# Mutating an antibody Fv against a DUF3617 family protein

The surface this antibody covers on its target, a DUF3617 family protein from Pseudomonadota, combines helices, strands and loops. The helices mix charged and nonpolar side chains, the strands present mostly hydrophobic ones, and the loops add polar groups.

Target sequence: MNRNRIHNMLAFCILAMTTQTGIAASNSIPEVSQVRGLLLSAIESKSGTADAWLVGPMAQKLRAETQAPDGTKVRATVSTVAEIRPGCKRLRLILAMPSHKMLTRNGTHEAFQMAYELNLCRDGQPPQVSSVGLEKTP

Starting Fv: VH: QVQLVQSGAEVKKPGASVKVSCKAFGYSSDIEKLHWVRQAPGQGLEWVGWIILGFGDTNYAQKFQGRVTMTRDTSISTAYMELSRLRSDDTAVYYCARDGLFLFPFEIWGQGTMVTVSS VL: DIQMTQSPSSVSASVGDRVTIACRASESVYSYLNWYQQRPGKAPQLLIYAASILYSGVPSRFSGSGSGTDFTLTINSLQPEDFATYYCQQANKEPSTFGGGTKLEIK

Folding the sequences together gives this model.
């Protein structure tokens, strides 16, 4: 029942810190065209995190929806919110465009950032596994 | 371009189940949701739930918990909504709709499937 | 659940008129408000998202405004194809909920 978190928009909440350190991070940051593999990597990672540039049609769609200039770079980062059970995590995916500012709820212009939360299990099973004797809420 | 095509009209008796399909053509992302929305004759729009096609995660409106099941077959880009224990007030046009990535508008709608529940 | 109230429930207008449709949310939905057009016998079609952003291919005679709880769809210079039912939808919280609709009829 945490669909509100999936629908939550953080498009307006980030400081203009996108121009700061935008993370001249590692040159080893991979490119992905979809986020499924990135999310799975975070489940398997010791740090519980994963990081990539988002490219291709998904990035292009996000740019169009947010009225970002063509070629605006999209960063995808994943962090672990909670362990549900072994191999199952609640994950937070942030899609950011550090160079594209949008009006926030507070009336300031901040770099675009949007968070998505979802539960993902490496084994493909539901996050909660029904067991004998476990009583479900009425 | 992007298009959603739904299965044909259904006539069912009370107590039966119905399974409506929604086939997607064109590109979609891993995390975009496919929503189901219904509209009873002469009435407004009512959200039933969503499924994330790439992951299979679902979310149902509380009104439909226990009666609705949403599934997908990624090999044919098709989502399904099954509604069980049908009642006459389940008579409606059932739409599938795909949302966007930003603020989740329902960008693309299927043509609708009329489900009629009558004795 | 967030209740969405549209007014008026119907309006009669002529081609060329300017029409304004209101939508009110029972609590703040910030700018997470979408507008749809539904022609008779057809599925809804997205007009405006994020309260004021025109969806691709939608004519510029449509505009949206508002934030928080009060939102407005404006149609400038009505055309024959604009006679339809209009729905607002909040997307701030699940379940996403729709207004009751405003039927725009030709005078």
């Amino acid at each position: 029942m945490n669909r509100n978190r999936i629908h939550n928009m953080l498009a307006f909440c980030i400081l203009a810190m996108t121009t700061q350190t935008g993370i001249a991070a590692s040159n080893s940051i991979p490119e992905v065209s979809q986020v499924r593999g990135l999310l799975l990597s975070a489940i398997e990672s010791k740090s519980g995190t994963a990081d990539a540039w988002l490219v291709g049609p998904m990035a292009q769609k996000l740019r169009a929806e947010t009225q970002a200039p063509d070629g605006t770079k999209v960063r995808a980062t994943v962090s672990t919110v909670a362990e549900i059970r072994p191999g199952c995590k609640r994950l937070r995916l942030i899609l950011a465009m550090p160079s594209h500012k949008m009006l926030t709820r507070n009336g300031t212009h901040e770099a675009f950032q949007m968070a998505y939360e979802l539960n993902l299990c490496r084994d493909g099973q539901p996050p909660q596994v029904s067991s004998v004797g476990l009583e479900k809420t009425p | 371009q992007v298009q959603l095509v739904q299965s044909g009209a259904e006539v069912k008796k009370p107590g039966a189940s119905v399974k409506v399909s929604c086939k997607a053509f064109g590109y979609s992302s891993d995390i975009e949701k496919l929503h189901w929305v219904r509209q009873a004759p002469g009435q407004g729009l009512e959200w039933v739930g969503w499924i994330i096609l790439g992951f299979g995660d679902t979310n149902y409106a509380q009104k439909f918990q226990g009666r609705v099941t949403m599934t997908r077959d990624t090999s044919i880009s098709t989502a399904y909504m099954e509604l069980s224990r049908l009642r006459s007030d389940d008579t409606a046009v059932y739409y599938c709709a795909r949302d966007g990535l930003f603020l989740f508008p329902f960008e693309i709608w299927g043509q609708g499937t009329m489900v009629t529940v009558s004795s | 659940d967030i209740q969405m109230t549209q007014s008026p429930s119907s309006v009669s207008a002529s081609v060329g008129d300017r029409v304004t449709i209101a939508c009110r949310a029972s609590e703040s939905v910030y700018s997470y408000l979408n507008w749809y057009q539904q022609r008779p016998g057809k599925a809804p079609q997205l007009l405006i998202y994020a309260a004021s952003i025109l969806y691709s291919g939608v004519p510029s005679r449509f505009s949206g405004s508002g934030s928080g709880t009060d939102f407005t769809l404006t149609i400038n210079s009505l055309q024959p194809e604009d006679f339809a039912t209009y729905y607002c939808q909040q997307a701030n919280k699940e379940p996403s909920t729709f207004g009751g609709g405003t039927k725009l009829e030709i005078k």

All structures and binding effects here are model predictions, and experiments might show something different.

Antibody residues are labelled heavy or light, and all others belong to the target. Numbering runs sequentially along each chain and follows no antibody scheme. Each variant is built on and compared with the current lead, initially the starting Fv.

## Heavy G100V

Heavy G100, in CDR-H3, only grazes target K61 and E65. With valine in its place, the predicted effect is negative. The valine rests against K61, but the pose shifts and heavy E32 loses its salt bridge to that lysine, probably a poor trade.

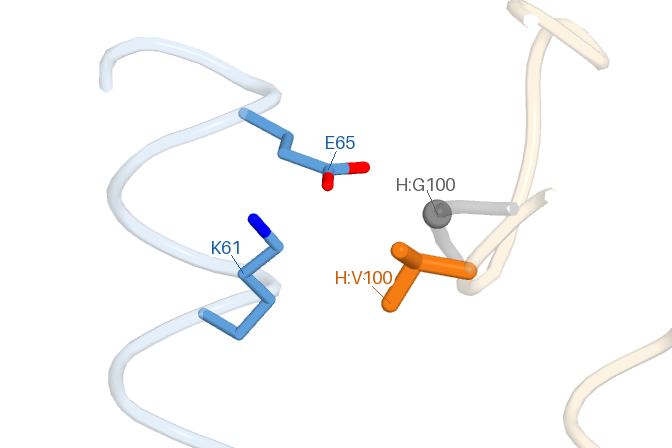
Heavy G100V beside target K61 and E65, with the old side chain gray, the new one orange and target residues blue. The close-ups each come from a single predicted structure, whose polar contacts are dashed; only those that persist from model to model count as bonds in the text.

## Heavy F102Y

Heavy F102, in CDR-H3, lies against target E65, T66, M102 and F112, and its backbone hydrogen-bonds to E65. Tyrosine here ranks higher, and the variant becomes the current lead. In an adjusted pose, it keeps those contacts and also reaches M1 and M114. The hydroxyl shows no hydrogen bond of its own, so the benefit may come from a fuller fit of the ring.

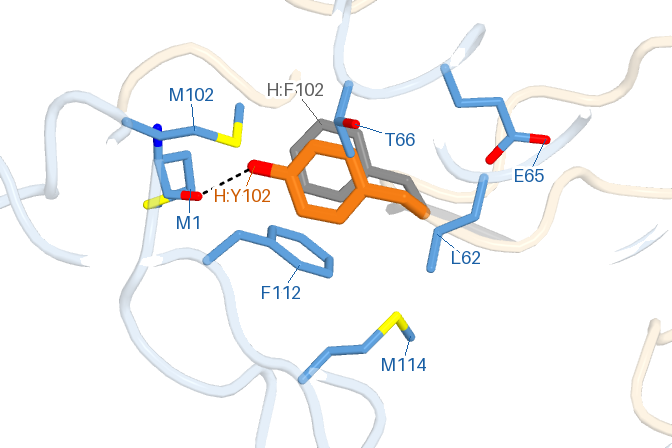
Heavy F102Y among target M1, E65, T66, M102, F112 and M114.

## Light A91E

Light A91, in CDR-L3, brushes target R5. Mutating it to glutamate is expected to reduce affinity. The acid finds no steady partner, while light Y49 loses its hydrogen bond to the E65 backbone and light I53 leaves Q67. An unpaired charge may unsettle this part of the interface.

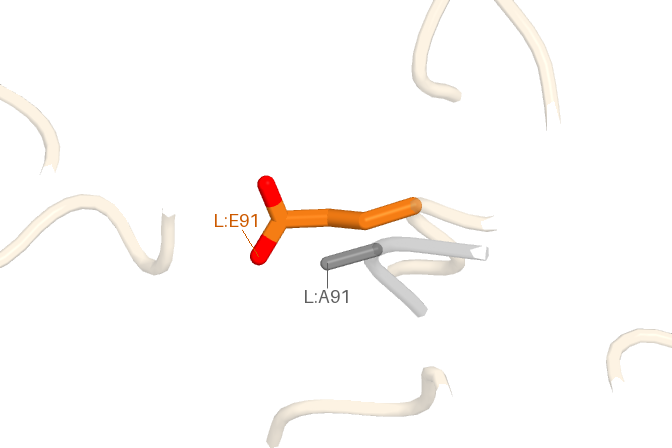
Light A91E, with no target residue near enough to be drawn.

## Heavy E107W

Heavy E107, in CDR-H3, forms a salt bridge with target K61 but also sits near the negative charge of E65. With tryptophan, computed binding is about the same, and the current lead is kept. The ring leans on E65 and heavy Y27 gains a hydrogen bond to Q34, while the salt bridge and the light Y49 bond to E65 disappear. Gains and losses seem to cancel.

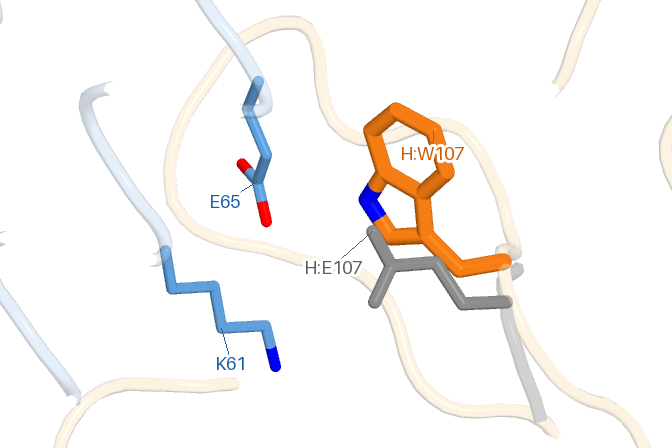
Heavy E107W next to target K61 and E65.

## Heavy F104P

Proline replaces heavy F104, a CDR-H3 residue that contacts target M114 and Y116. The variant is inferior by the score. Proline makes no lasting contact, and heavy Y102 no longer presses against E65. Both the missing aromatic ring and a more constrained backbone could contribute.

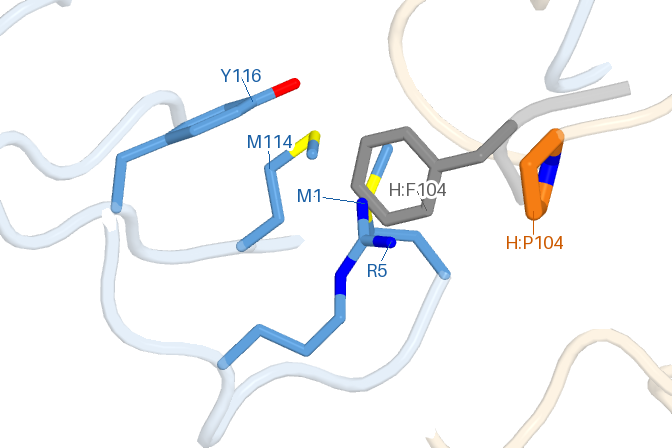
Heavy F104P with target M1, R5, M114 and Y116.

## Heavy I31W

Heavy I31, in CDR-H1, touches target V35 and Y116. When it becomes tryptophan, computed binding goes down sharply. The indole adds M58, L93 and L118 as partners, but heavy S28 and heavy D30 lose hydrogen bonds to Q34 and V35, and heavy S29 leaves M58. The bulky ring apparently gains its contacts at the expense of the surrounding loop.

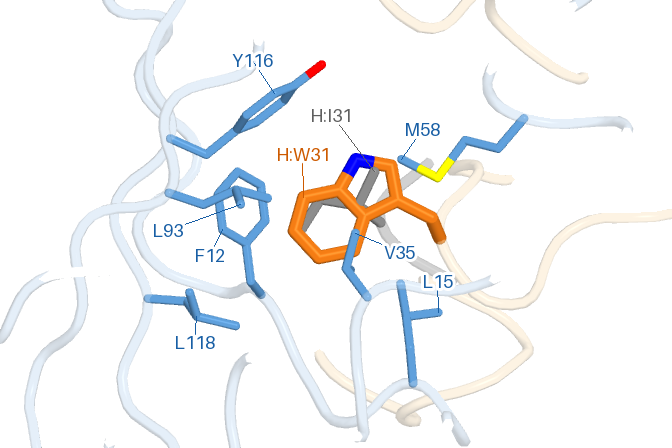
Heavy I31W among target V35, M58, L93, Y116 and L118.

## Heavy L101I and light Y30E

This variant puts isoleucine at heavy L101, which nestles against target M58, K61 and L62, and glutamate at light Y30, which lies along R105. It ranks lower. The isoleucine keeps the leucine's partners and the glutamate forms a salt bridge with R105, yet heavy F104 leaves Y116 and light Y49 loses its bond to E65. These losses may outweigh the new charge pair, though neither mutation can be singled out.

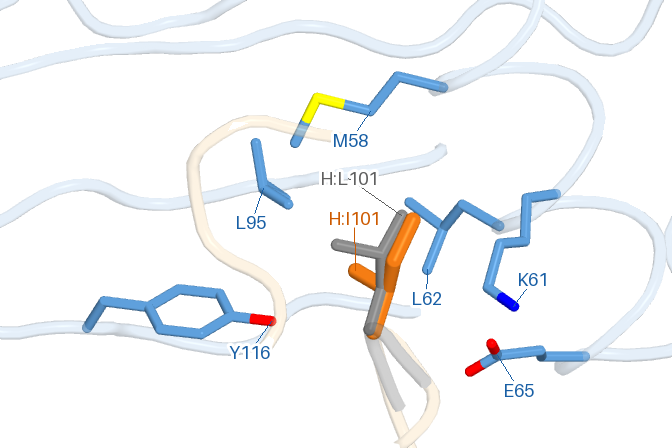
Heavy L101I with target M58, K61, L62, E65 and Y116.

## Heavy S29A and heavy F55E

Heavy S29 touches target M58, while heavy F55, in CDR-H2, sits against R36, L39, L118 and L120. Changing them to alanine and glutamate has a strongly negative predicted effect. The complex cannot be modelled reliably, so its contacts are unknown. Placing a charge among leucines is a plausible cause, but the two mutations are not tested separately.

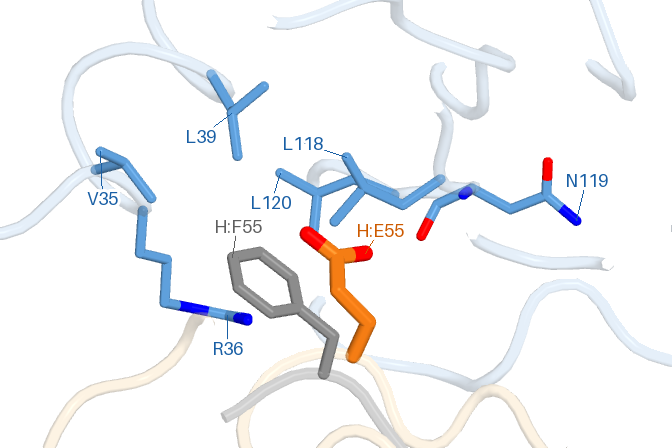
Heavy F55E, with the variant laid onto the earlier design's pose, near target R36, L39, L118 and L120.

## Heavy D57F

Heavy D57, in CDR-H2, contacts target A11. The phenylalanine variant ranks far lower. Its ring reaches V35 and L118 in a shifted pose, and the backbones of heavy S28 and heavy D30 lose their hydrogen bonds to Q34. The new hydrophobic contact may pull CDR-H1 out of position.

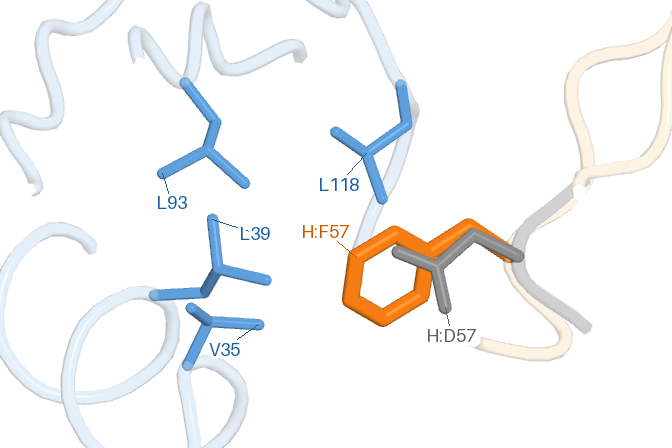
Heavy D57F, with the old binder laid onto the new pose, near target V35, L39, L93 and L118.

## Light Y30W and light I53R

Light Y30, resting on target R105 from CDR-L1, becomes tryptophan, and light I53, touching Q67 from CDR-L2, becomes arginine. The pair is expected to enhance affinity, and both mutations join heavy F102Y in the current lead.

The tryptophan stays on R105, while the arginine keeps the Q67 contact and hydrogen-bonds to Q67 and the E65 backbone. As the pose moves, heavy L103 engages E65 and heavy F55 reaches V35, although light Y49 loses its bond to E65 and heavy F104 leaves Y116. A long hydrogen-bond donor plausibly suits this polar edge, and a broad ring suits the flat, charged tip of R105, but the credit belongs to the pair.

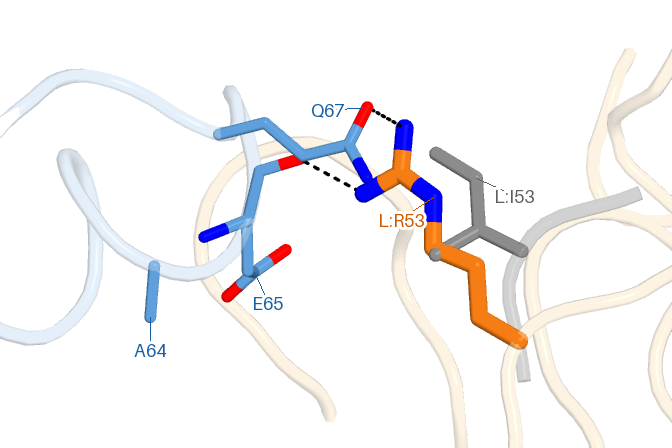
Light I53R beside target A64, E65 and Q67.

## Heavy L101G

Heavy L101, in CDR-H3, fits against target M58, K61 and L62, and its backbone bonds to E65 and Y116. Glycine here is expected to reduce affinity greatly. Only a faint contact with E65 remains, and heavy L103 loses its hydrogen bond to that residue. The leucine probably both covers the helix and steadies the loop.

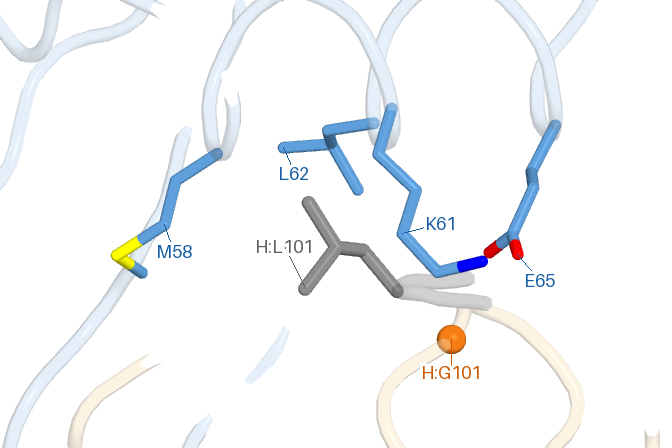
Heavy L101G facing target M58, K61, L62 and E65.

## Heavy R98I

Heavy R98, in CDR-H3, holds its positive charge close to that of target K61. Swapping it for isoleucine gives a variant that is far inferior by the score. The isoleucine has no stable target contact, and CDR-H1 loses interactions with Q34, P57 and M58. The arginine may support the shape of the loops, a role its target contacts alone would not reveal.

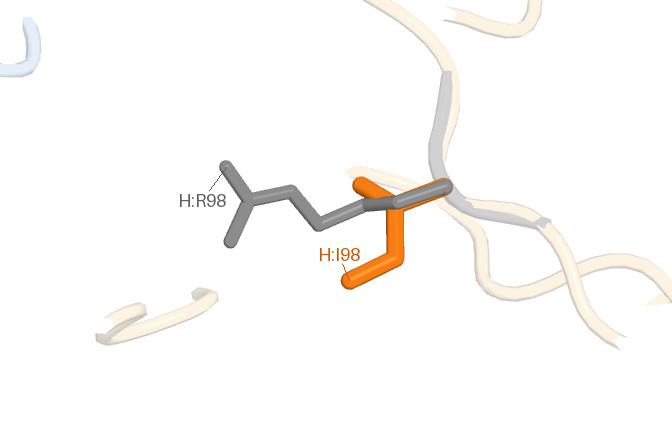
Heavy R98I, with the old binder laid onto the new pose and no target residue close enough to draw.

## Heavy L101G and heavy E107D

Glycine again replaces heavy L101 at target M58, K61 and L62, now with aspartate replacing heavy E107, a salt-bridge partner of K61. Computed binding drops steeply. The glycine merely skims E65, and the shorter acid has no steady partner. Since heavy L101G causes a large drop alone, the aspartate's share is unclear.

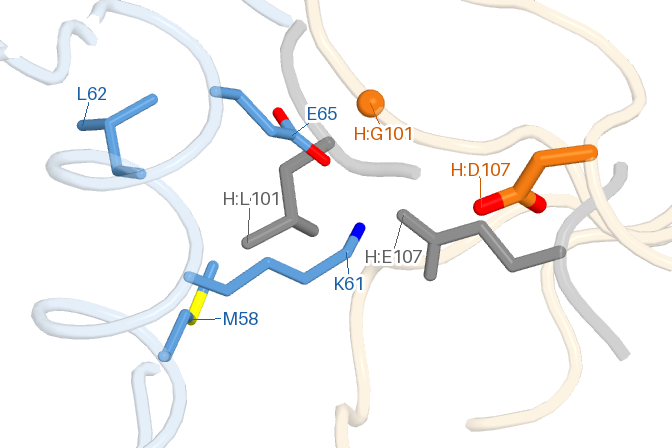
Heavy L101G and heavy E107D with target M58, K61, L62 and E65.

## Heavy Y102E

Heavy Y102 spans target E65, T66, M102, F112 and M114. For glutamate here, the predicted effect is strongly negative. Of those partners only E65 remains, still bonded to the backbone, and CDR-H1 loses contacts with Q34. This largely hydrophobic patch appears to need a ring's surface, which a small acid cannot supply.

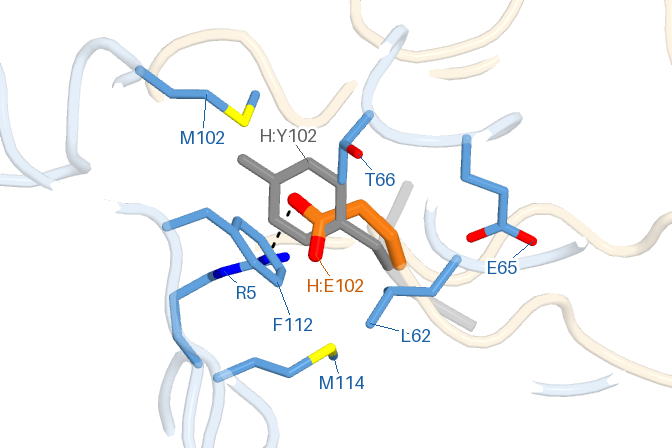
Heavy Y102E among target E65, T66, M102, F112 and M114.

## Heavy Y27M

Heavy Y27, in CDR-H1, lies on target P57 and hydrogen-bonds to Q34 and the M58 backbone. Methionine ranks much lower. It makes no persistent contact, and heavy D30 no longer rests against V35. The position likely depends on tyrosine's combination of a flat ring and a hydroxyl.

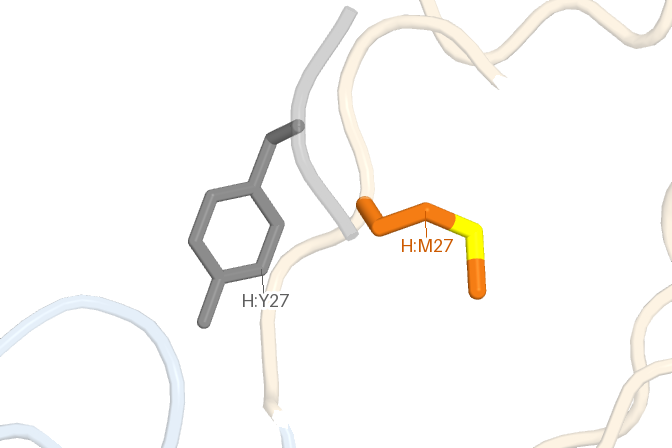
Heavy Y27M, with the old binder laid onto the new pose and no target residue within drawing range.

## Heavy I31V

In the current lead, heavy I31 contacts target Y116. Trimming it to valine sends computed binding far down. The valine still touches Y116, although the pose shifts and heavy F55 leaves V35. These small contact changes do not explain so large an effect.

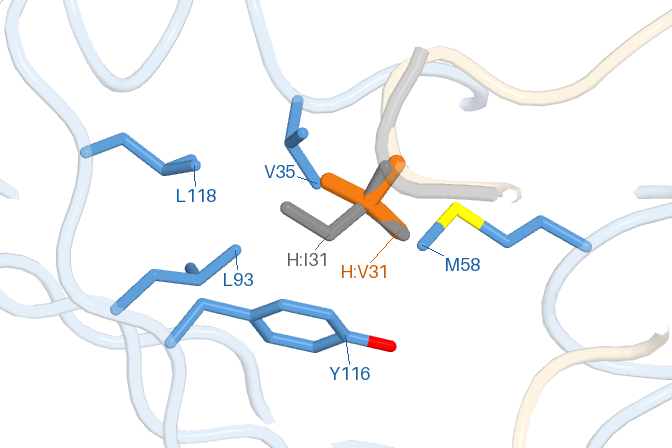
Heavy I31V, with the old binder laid onto the new pose, near target V35, M58, L93, Y116 and L118.

## Heavy G100Y

Tyrosine replaces heavy G100, which has only glancing contact with target K61 and E65. By the score, the variant is far inferior. The tyrosine meets M58 and K61 and bonds to the M58 backbone, but CDR-H1 loses hydrogen bonds to Q34. As with valine, the salt bridge from heavy E32 to K61 breaks, suggesting little room for a side chain here.

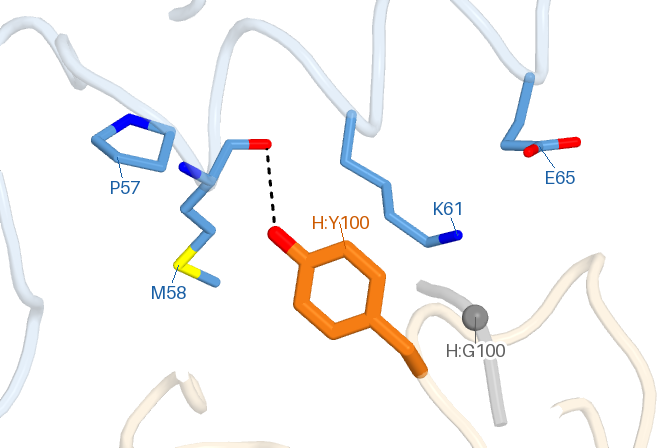
Heavy G100Y beside target P57, M58, K61 and E65.

## The resulting design

The best design carries heavy F102Y, light Y30W and light I53R. It ranks far higher than the starting Fv, and its interface is predicted with confidence.

Final Fv: VH: QVQLVQSGAEVKKPGASVKVSCKAFGYSSDIEKLHWVRQAPGQGLEWVGWIILGFGDTNYAQKFQGRVTMTRDTSISTAYMELSRLRSDDTAVYYCARDGLYLFPFEIWGQGTMVTVSS VL: DIQMTQSPSSVSASVGDRVTIACRASESVWSYLNWYQQRPGKAPQLLIYAASRLYSGVPSRFSGSGSGTDFTLTINSLQPEDFATYYCQQANKEPSTFGGGTKLEIK

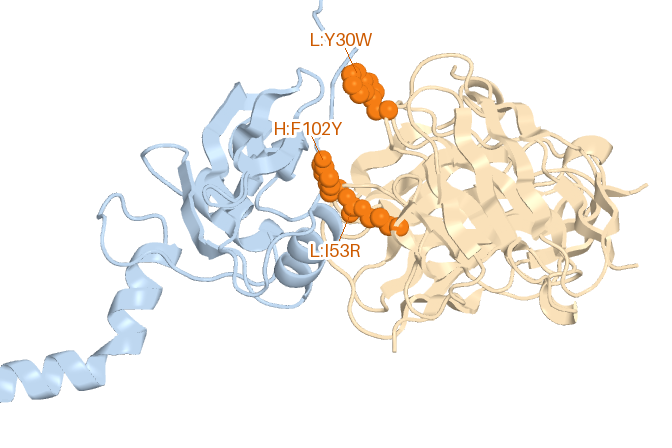
The whole final complex, with the target pale blue, the binder pale orange and the side chains that differ from the start as orange spheres.

## What this target wants from a binder

The predictions favor a hydrophobic core supplied by the heavy chain. Leucine at heavy 101 covers target M58, K61 and L62, and an aromatic ring at heavy 102, preferably tyrosine, spans T66, M102, F112 and M114. Backbone hydrogen bonds tie the same loop to E65. Phenylalanine at heavy 55 appears to suit L39, L118 and L120, although it is only mutated as part of a pair.

In CDR-H1, the predictions favor tyrosine at heavy 27 and isoleucine at heavy 31, where a larger and a smaller side chain both rank far lower. Hydrogen bonds from this loop to Q34 disappear in many of the poorest variants and look worth preserving. On the light chain, the favored combination is tryptophan at 30, against target R105, with arginine at 53, bonding to Q67 and the E65 backbone.

The predictions argue against adding bulk at heavy G100 or heavy D57, replacing heavy R98 with a nonpolar residue, putting proline at heavy 104, and introducing acids on hydrophobic patches or where they find no partner. Heavy 107 accepts tryptophan, but without gain. A new contact on this surface should always be weighed against those it displaces elsewhere.